Target, an acylphosphatase from an unclassified Limosilactobacillus (possibly one domain of the protein): MLNYHFHVYGRVQGVGFRGTVYYTATKLGLTGFVRNENDGSVYIEIQGSAKAMQKFSDQLDRGMTPYARISKIEKTSGQLTDYRAFTIEY
Starting nanobody: QVQLQESGGGLVQPGGSLRLSCAASGLIESIPFMGWFRQAPGKEREFVAMIVGPIGFTDYADSVKGRFTISRDNGKNTVYLQMDSLKPEDTAVYYCAAYRLILDSDGHVVWYASWGQGTQVTVSS

Structure prediction before any mutation:
């Protein structure tokens, strides 16, 4: 079980990015949340198996959706947390 | 095979309203991600709005936020885009899209999108 925190920068708000993250994480069986940040970035806390996390990370590195433009991703490890599902926070 | 049919486009004056509809048919047991995109002449196709089925999450491009509302009927076969306070810059062909993410045999996430034929919206005095 891995827990990662991602800060994603670029043209990532107002382009359907959070919905795509939610769908991808859910299809992979990962838990956590995604939200928009006031600085225009997107913040992700995500938790699950190492194999599912690698697939999520690969998709994120490829841009997640063709309509987003990621300029930088900051990744840190986090503590395991009691998430029930993957959610979108407003 | 998902088939999408847009309707509701037309000519309106600035400040006017239109409601676009997207009827989905074919093998659509659940389409958890549907949205609207638009393309003006000589420009890239751009994101307008999306709705994610099970949770009802909606997202909008900044240029339409507060003026456009995406919604879905209870039958889950039709998605709407209510467009209010229309401006000349909203002139475009509007496309409905249904997205699915599929894990391929290598475990990669692949975007699979179905598109409608488009409906013209023209905002002109």
């Amino acid at each position: 079980m891995l827990n990662y925190h991602f800060h994603v920068y670029g043209r990532v708000q107002g382009v359907g990015f959070r919905g795509t993250v939610y769908y991808t994480a859910t299809k992979l069986g990962l838990t956590g949340f995604v939200r928009n940040e006031n600085d225009g970035s997107v913040y992700i806390e995500i938790q699950g198996s190492a194999k599912a996390m690698q697939k999520f990370s690969d998709q994120l590195d490829r841009g997640m959706t063709p309509y987003a433009r990621i300029s930088k991703i900051e990744k840190t490890s986090g503590q395991l947390t009691d998430y029930r599902a993957f959610t979108i926070e407003y | 095979q998902v088939q999408l049919q847009e309707s509701g486009g037309g000519l309106v004056q600035p400040g006017g309203s239109l409601r676009l509809s997207c009827a989905a048919s074919g093998l659509i047991e659940s389409i958890p991600f549907m949205g609207w995109f638009r393309q003006a002449p000589g420009k890239e196709r751009e994101f307008v709005a999306m709705i994610v089925g099970p949770i009802g999450f909606t997202d909008y491009a900044d240029s339409v936020k507060g003026r456009f509302t995406i919604s879905r009927d209870n039958g889950k076969n039709t998605v709407y885009l209510q467009m209010d306070s229309l401006k000349p810059e909203d002139t475009a062909v509007y496309y409905c899209a249904a997205y699915r993410l599929i894990l391929d045999s290598d475990g990669h996430v692949v975007w699979y999108a179905s598109w409608g034929q488009g409906t013209q919206v023209t905002v002109s005095s």

Acylphosphatases are small enzymes that hydrolyse acylphosphates. The site considered here combined the target's G14-V15-G16 loop, a helix running from F17 to L28, a second helix around K55, Q59 and R62, the loop from M64 to Y67, and I88 on a neighbouring strand. It offered greasy and aromatic surface (Y22, Y23, L28, Y67, I88) beside basic side chains (R18, K27, K55, R62). In the starting nanobody, numbered sequentially, CDR2 covered the glycine loop and the start of the first helix, and D59 formed a salt bridge with target R18. CDR3 lay across both helices, and framework F37 and F47 touched Y67 and the glycine loop. All structures and outcomes below were computed, and none has been checked by experiment.

The first design combined F to Y at position 33 (CDR1) with F to L at position 57 (CDR2). In the reference, F33 lay against target T20, and F57 against R18, G19 and I88. Predicted binding dropped, and the reference was kept. Y33 stayed on T20 and added a hydrogen bond to it, while L57 kept I88, reached Y90 and lost R18 and G19. The smaller, non-aromatic L57 probably covered less of the helix start, though the two mutations were not separated.

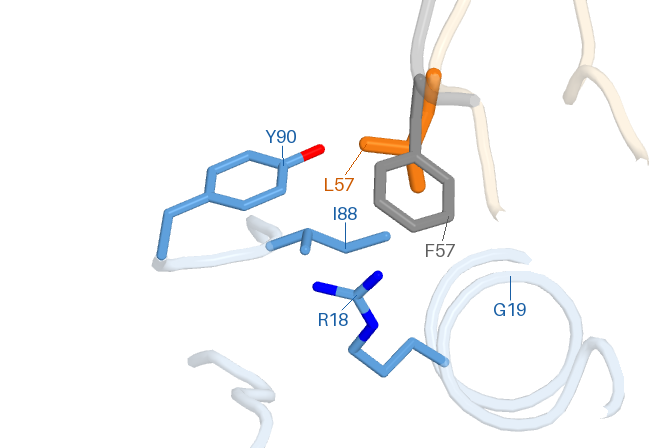
F57L, with the old side chain in gray, the new one in orange and target residues R18, G19, I88 and Y90 in blue. In every panel, a dashed line is a polar contact in that particular model; the discussion ignores those that don't recur across predictions.

The second design carried P to G at position 32 (CDR1) and D to E at position 59 (CDR2). P32 rested on target Y23; D59 paired with R18 and hydrogen-bonded to the backbone of G16. The variant was predicted to perform on par with the reference, which stayed in place. G32 only grazed Y23, and E59 exchanged the listed salt bridge for hydrogen bonds to the backbone of G14, V15 and G16. L101 also reached K27, and W111 reached Y23. E59 kept the acidic group, which may be why the swap was tolerated.

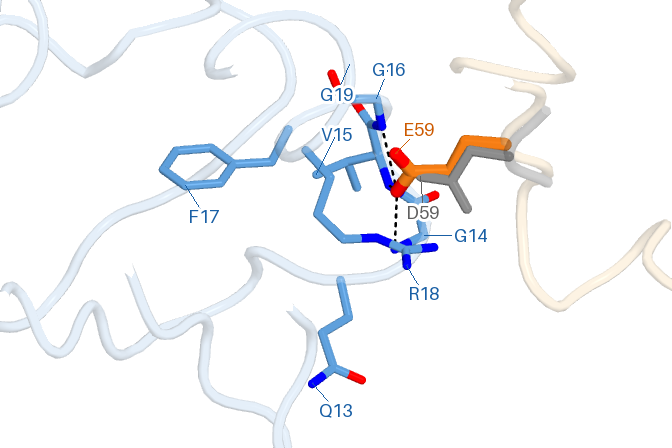
D59E beside target residues G14, V15, G16 and R18.

Next came D to Y at position 59 with L to F at position 101 (CDR3). D59 had the R18 and G16 contacts described above, and L101 sat against target Y23 and T24. The pair seemed to hurt, with a large predicted loss, and was not carried forward. Neither new side chain was placed reliably enough for its contacts to be read. Tyrosine cannot supply the negative charge that faced R18, a plausible part of the loss.

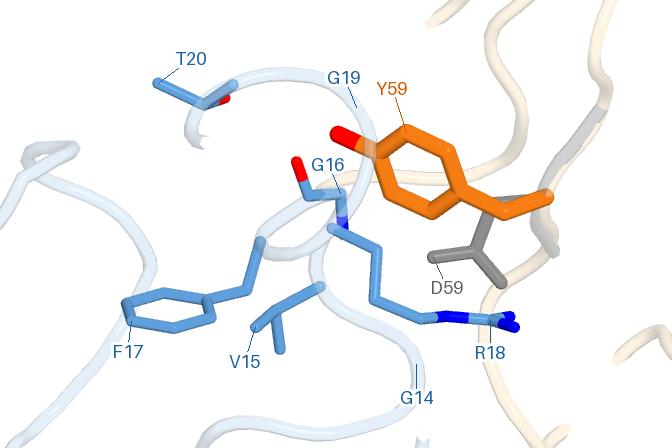
D59Y, laid onto the earlier design's pose, near target residues G14, G16, R18 and T20.

The fourth design paired D to E at position 59 with R to S at position 100 (CDR3). D59 held R18 and the G16 backbone, whereas R100 made only slight contact with target Y23. Predicted binding held steady, and the reference did not change. E59 hydrogen-bonded to the backbone of G14 and lay against that residue; S100 touched Y23 as lightly as arginine had. The retained acid and the marginal role of position 100 fit this neutral result.

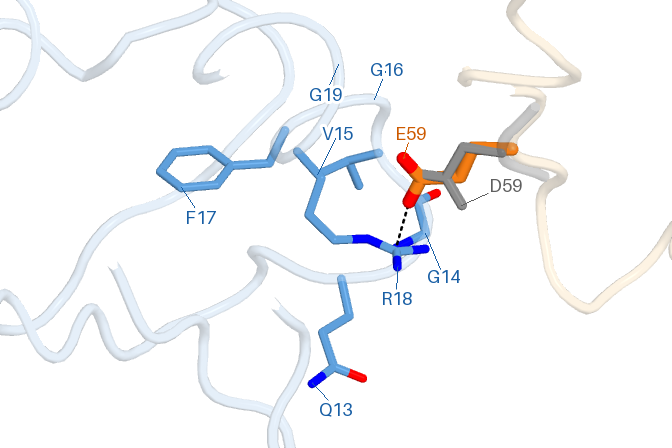
D59E in a second design, with target residues G14, V15, G16 and R18.

D to E at position 59 was then combined with W to S at position 111 (CDR3). W111 lay on target T20 and hydrogen-bonded to the backbone of M64; D59 made its usual contacts. The variant was predicted to match the reference, which again stood. E59 bonded to the backbone of G14, V15 and G16, while S111 had no lasting contact with the target. The contacts do not explain why losing the tryptophan's interactions cost so little here.

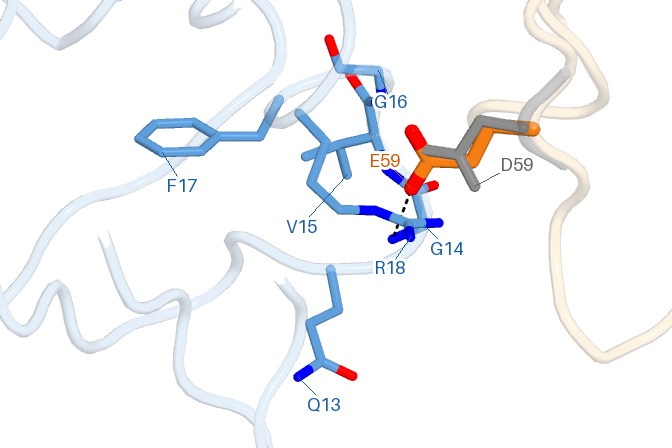
D59E in a third design, with target residues G14, V15, G16 and R18.

The sixth design changed F to L at position 33 and V to L at position 109 (CDR3). F33 touched target T20, and V109 touched L28 and Q59. The change seemed to help, a plain predicted gain, and both mutations entered the reference. L33 moved onto Y23, L109 kept L28 and Q59, D59 added contact with G16, and W111 reached Y23. The longer leucine at 109 may have offered more greasy surface to L28, but the pair was tested only together.

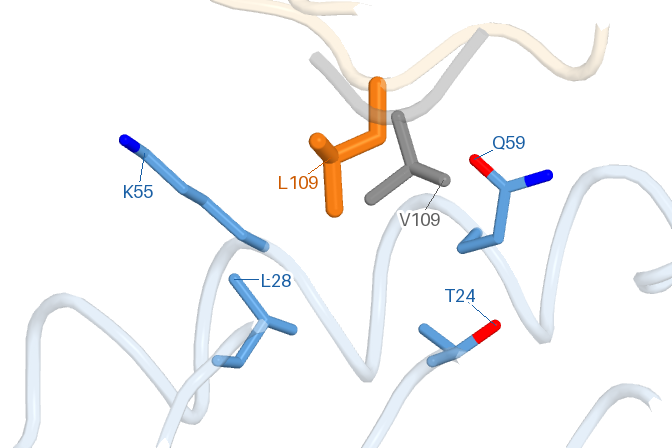
V109L beside target residues T24, L28, K55 and Q59.

On this new reference, D to M at position 59 was tried with G to Q at position 107 (CDR3). D59 had its salt bridge to R18 and its G16 contacts; G107 merely brushed target K55. Predicted binding dropped, and the mutations were discarded. M59 lay on R18 and I88, Q107 had no stable contact, and the whole nanobody moved. M50 lost G16, V52 exchanged G19 for Y23, and I55 lost Y22, while Y99 gained T20 and P66. Methionine is uncharged and could not replace the salt bridge, a likely contributor.

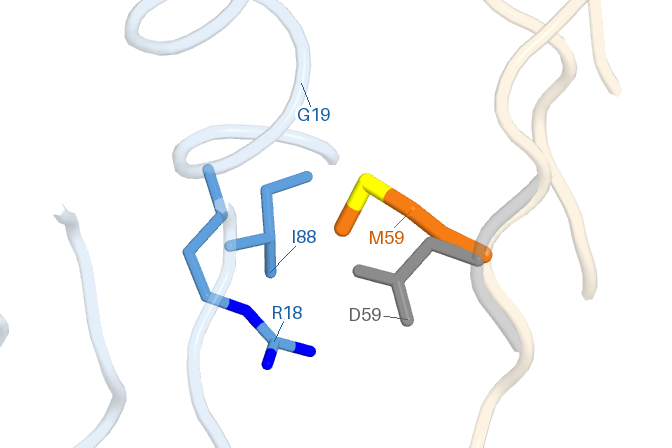
D59M, with the old binder laid onto the new pose, near target residues R18, G19 and I88.

The next design made F to N at position 57 and D to N at position 59. F57 covered target R18, G19 and I88, next to the D59 contacts with R18 and G16. The variant was predicted to perform far worse than the reference and was dropped. Neither asparagine had a trustworthy placement. The pair removed a greasy ring and a negative charge at once, and either loss could have contributed.

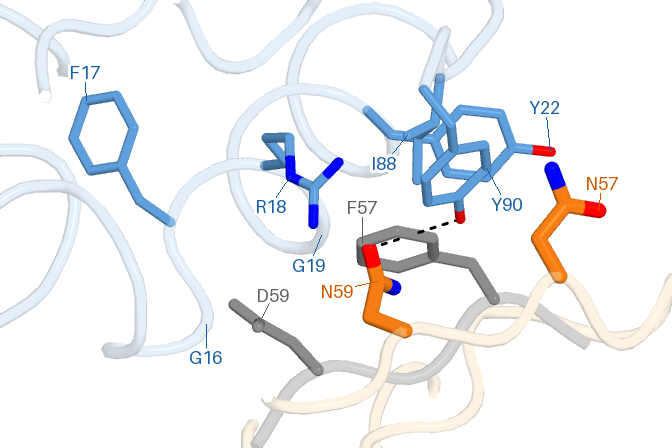
F57N and D59N, with target residues G16, R18, G19, Y22 and I88.

L to N at position 33 was then joined to L to Y at position 103 (CDR3). L33 sat on target Y23, and L103 had only a glancing contact with K55. By prediction the change did nothing much, and the reference remained. N33 still touched Y23, and Y103 still skimmed K55. M50 gained T20, L101 gained K27, and W111 gained a hydrogen bond to T24, while V52 lost Y22. These small exchanges may have offset one another.

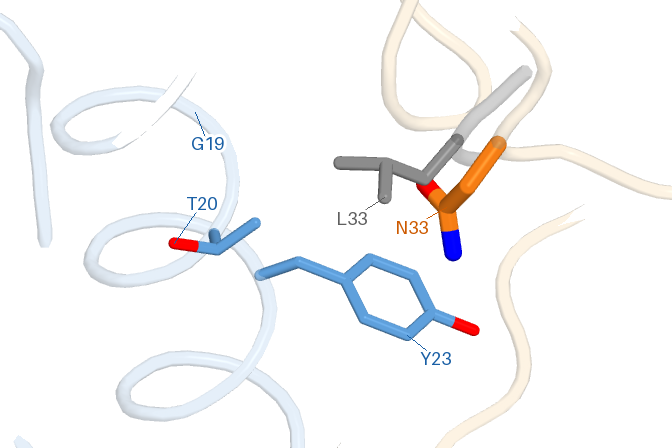
L33N beside target residues G19, T20 and Y23.

Two CDR3 mutations followed: Y to L at position 99, which had lightly touched target Y23 and Y67, and H to R at position 108, which had brushed D58. Predicted binding rose plainly, and both were carried forward. L99 kept only a light touch on Y67, R108 came near the like-charged R62, and V52 lost G19. The contacts do not account for the gain, since two nearby positive charges would normally repel.

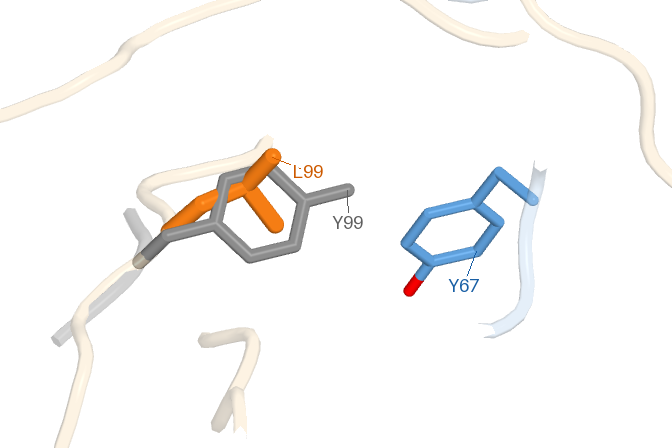
Y99L beside target residue Y67.

The following design carried G to R at position 53, P to S at position 54 (both CDR2) and L to Y at position 103. None of the three old residues had a stable contact with the target. The variant was predicted to perform better than the reference, and all three mutations were adopted. R53 still touched nothing, S54 grazed Y22, and Y103 grazed K55. V52 regained G19, and W111 reached M64 and exchanged its backbone bond there for one to T24. The benefit may have been indirect, through these neighbours, and cannot be assigned to one mutation.

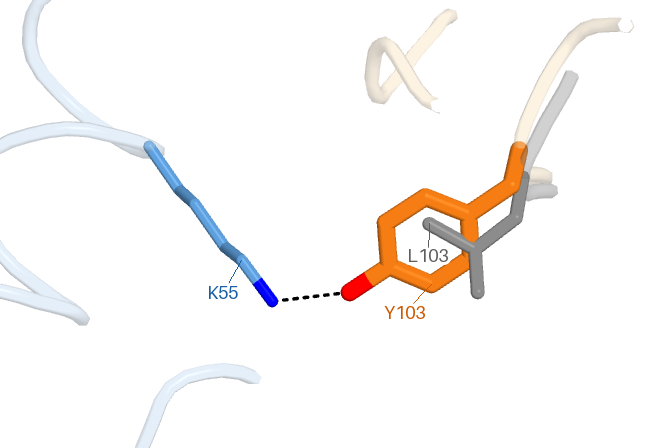
L103Y beside target residue K55.

I to W at position 55 (CDR2) was next tried with L to I at position 101. I55 rested on target Y22, and L101 on Y23, T24 and K27. The change seemed to hurt badly, and the reference was retained. W55 actually gained I88 and a hydrogen bond to Y22, and I101 kept all its contacts, but V52 and F57 both lost G19. The bulk of tryptophan may have disturbed its CDR2 neighbours.

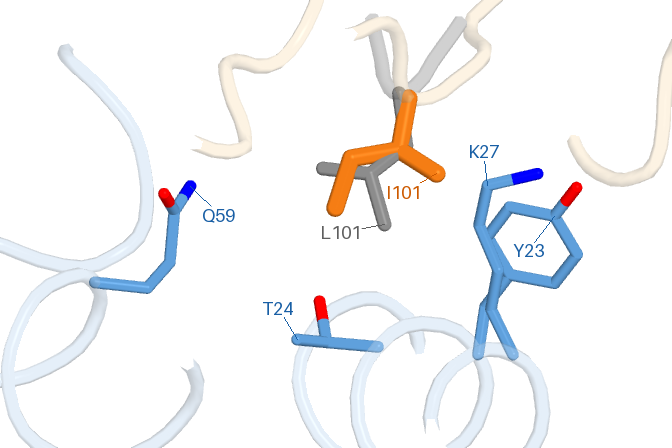
L101I beside target residues Y23, T24, K27 and Q59.

L to F at position 33 was combined with Y to Q at position 103. L33 lay on target G19, T20 and Y23; Y103 grazed K55. Predicted binding dropped sharply, and neither mutation was kept. F33 and Q103 repeated the old contacts, and the only listed loss was W111 on M64. That is too little to explain so large an effect.

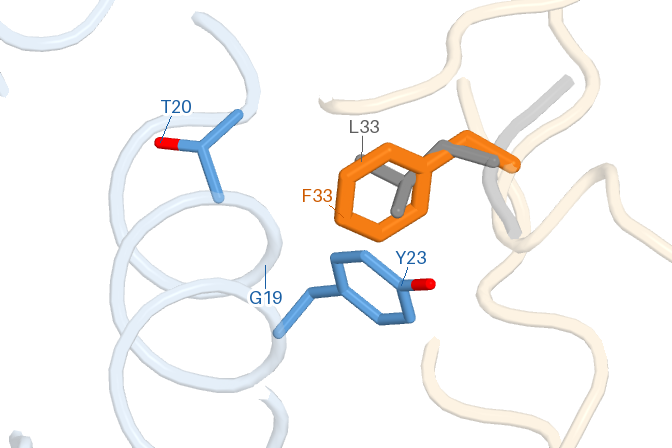
L33F beside target residues G19, T20 and Y23.

Another design placed H at position 33 instead of L, F at 55 instead of I, and Q at 103 instead of Y. The old residues touched G19, T20 and Y23 (L33), Y22 (I55) and, faintly, K55 (Y103). The variant was predicted to perform far worse than the reference, which stood. H33 bonded to the G19 backbone but lost Y23, F55 only skimmed Y22, Q103 still grazed K55, and V52 lost G19. W111 regained its bond to the M64 backbone. The polar histidine probably suited the greasy face of Y23 less well than leucine, though three mutations were mixed.

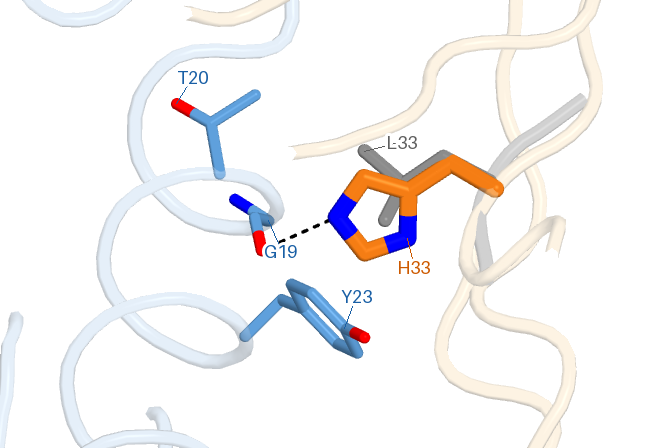
L33H beside target residues G19, T20 and Y23.

D to N at position 59 was then paired with W to S at position 111. D59 held target R18 and G16; W111 covered T20, Y23, M64 and T65 and hydrogen-bonded to T24. The pair seemed to hurt, with a large predicted loss, and was rejected. N59 and S111 kept only faint contacts, M50 lost G16, and L101 lost K27, though L99 gained T20. Asparagine is close to aspartate in size but uncharged, so losing the pairing with R18 is a likely part of the cause.

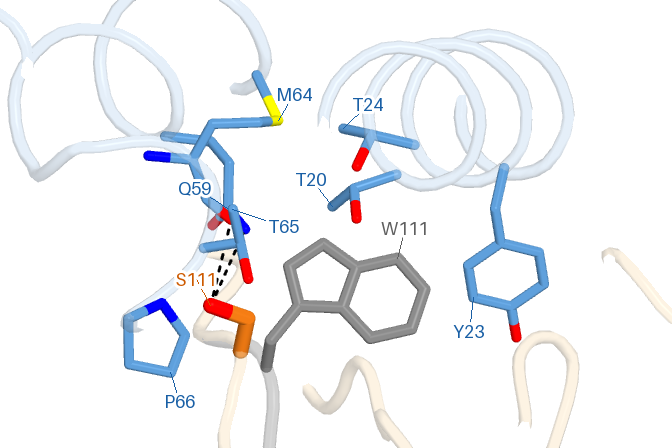
W111S beside target residues T20, Y23, T24, M64 and T65.

F to Y at position 57, L to I at 101 and L to Q at 109 were tested together. F57 covered target R18, G19 and I88; L101 covered Y23, T24 and K27; L109 lay on L28, and its backbone hydrogen-bonded to Q59 and R62. Predicted binding dropped heavily, and the reference was kept. Y57 retained only I88, I101 only Y23, and Q109 only faint contact with Q59 and R62. D59 also lost G16, despite a new D104 salt bridge to R62 and a W111 bond to the M64 backbone. Polar glutamine was probably a poor partner for L28.

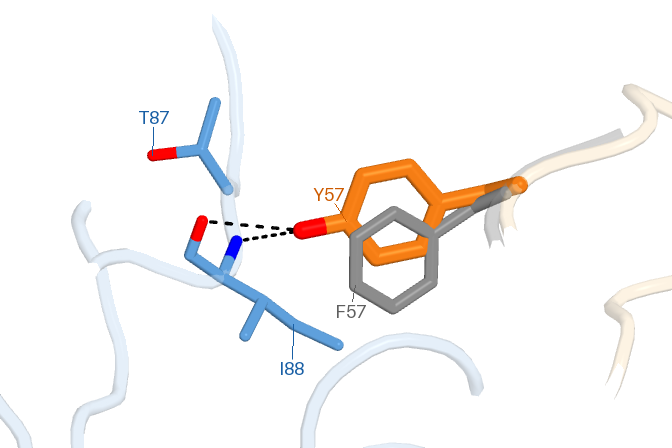
F57Y, with the old binder laid onto the new pose, near target residues T87 and I88.

A further design combined L to I at position 33, D to F at 59 and L to Q at 109. The old side chains held G19, T20 and Y23 (L33), R18 and G16 (D59), and L28 (L109). The variant was predicted to perform far worse than the reference, and none of it was adopted. I33 kept only Y23, F59 spread over R18, G19, I88 and Y90, and Q109 bonded to Q59. The nanobody also shifted: F47 lost G14, V52 lost G19 and Y22, F37 gained V15, and E44 and R45 engaged R11. F59 had ample contact but no charge for R18, which may have mattered.

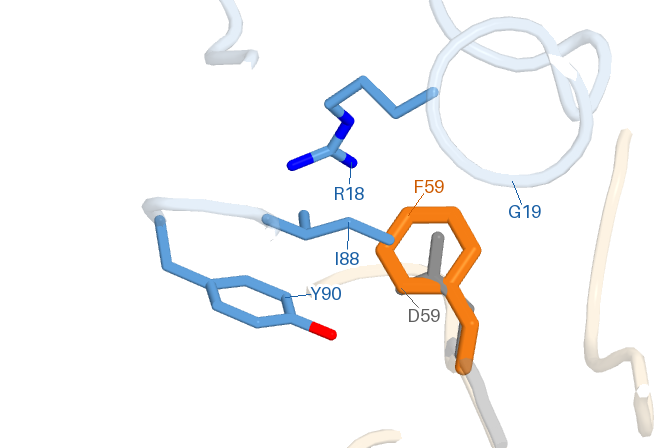
D59F, with the old binder laid onto the new pose, near target residues R18, G19, I88 and Y90.

The best design was therefore the one that added G53R, P54S and L103Y to F33L, V109L, Y99L and H108R. It was predicted to bind far better than the starting nanobody.
Final nanobody: QVQLQESGGGLVQPGGSLRLSCAASGLIESIPLMGWFRQAPGKEREFVAMIVRSIGFTDYADSVKGRFTISRDNGKNTVYLQMDSLKPEDTAVYYCAALRLIYDSDGRLVWYASWGQGTQVTVSS

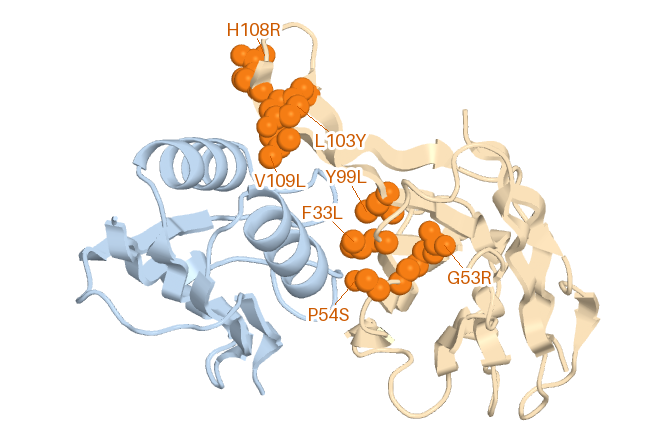
The whole final complex, with the target in pale blue, the binder in pale orange and the side chains that differ from the start as orange spheres.

For this target, the predictions favored an acid at position 59, facing R18 and the glycine loop. Aspartate was kept throughout and glutamate was tolerated, whereas every uncharged replacement came with a loss, always alongside another mutation. They also favored phenylalanine at 57 over R18, G19 and I88, and isoleucine at 55 on Y22, where larger aromatics appeared only in poor designs. Leucine suited 109, against L28, and glutamine there is best avoided. Leucine at 101 was the safest choice near Y23, T24 and K27. Leucine at 33 belonged to the best design, but asparagine was once neutral, so that preference is less certain. W111 made broad contacts, yet its loss was costly in only one of two designs. The gains that came with L99, R108, R53, S54 and Y103 were real in the predictions but remain unexplained by contacts, and are better treated as sets than as separate rules.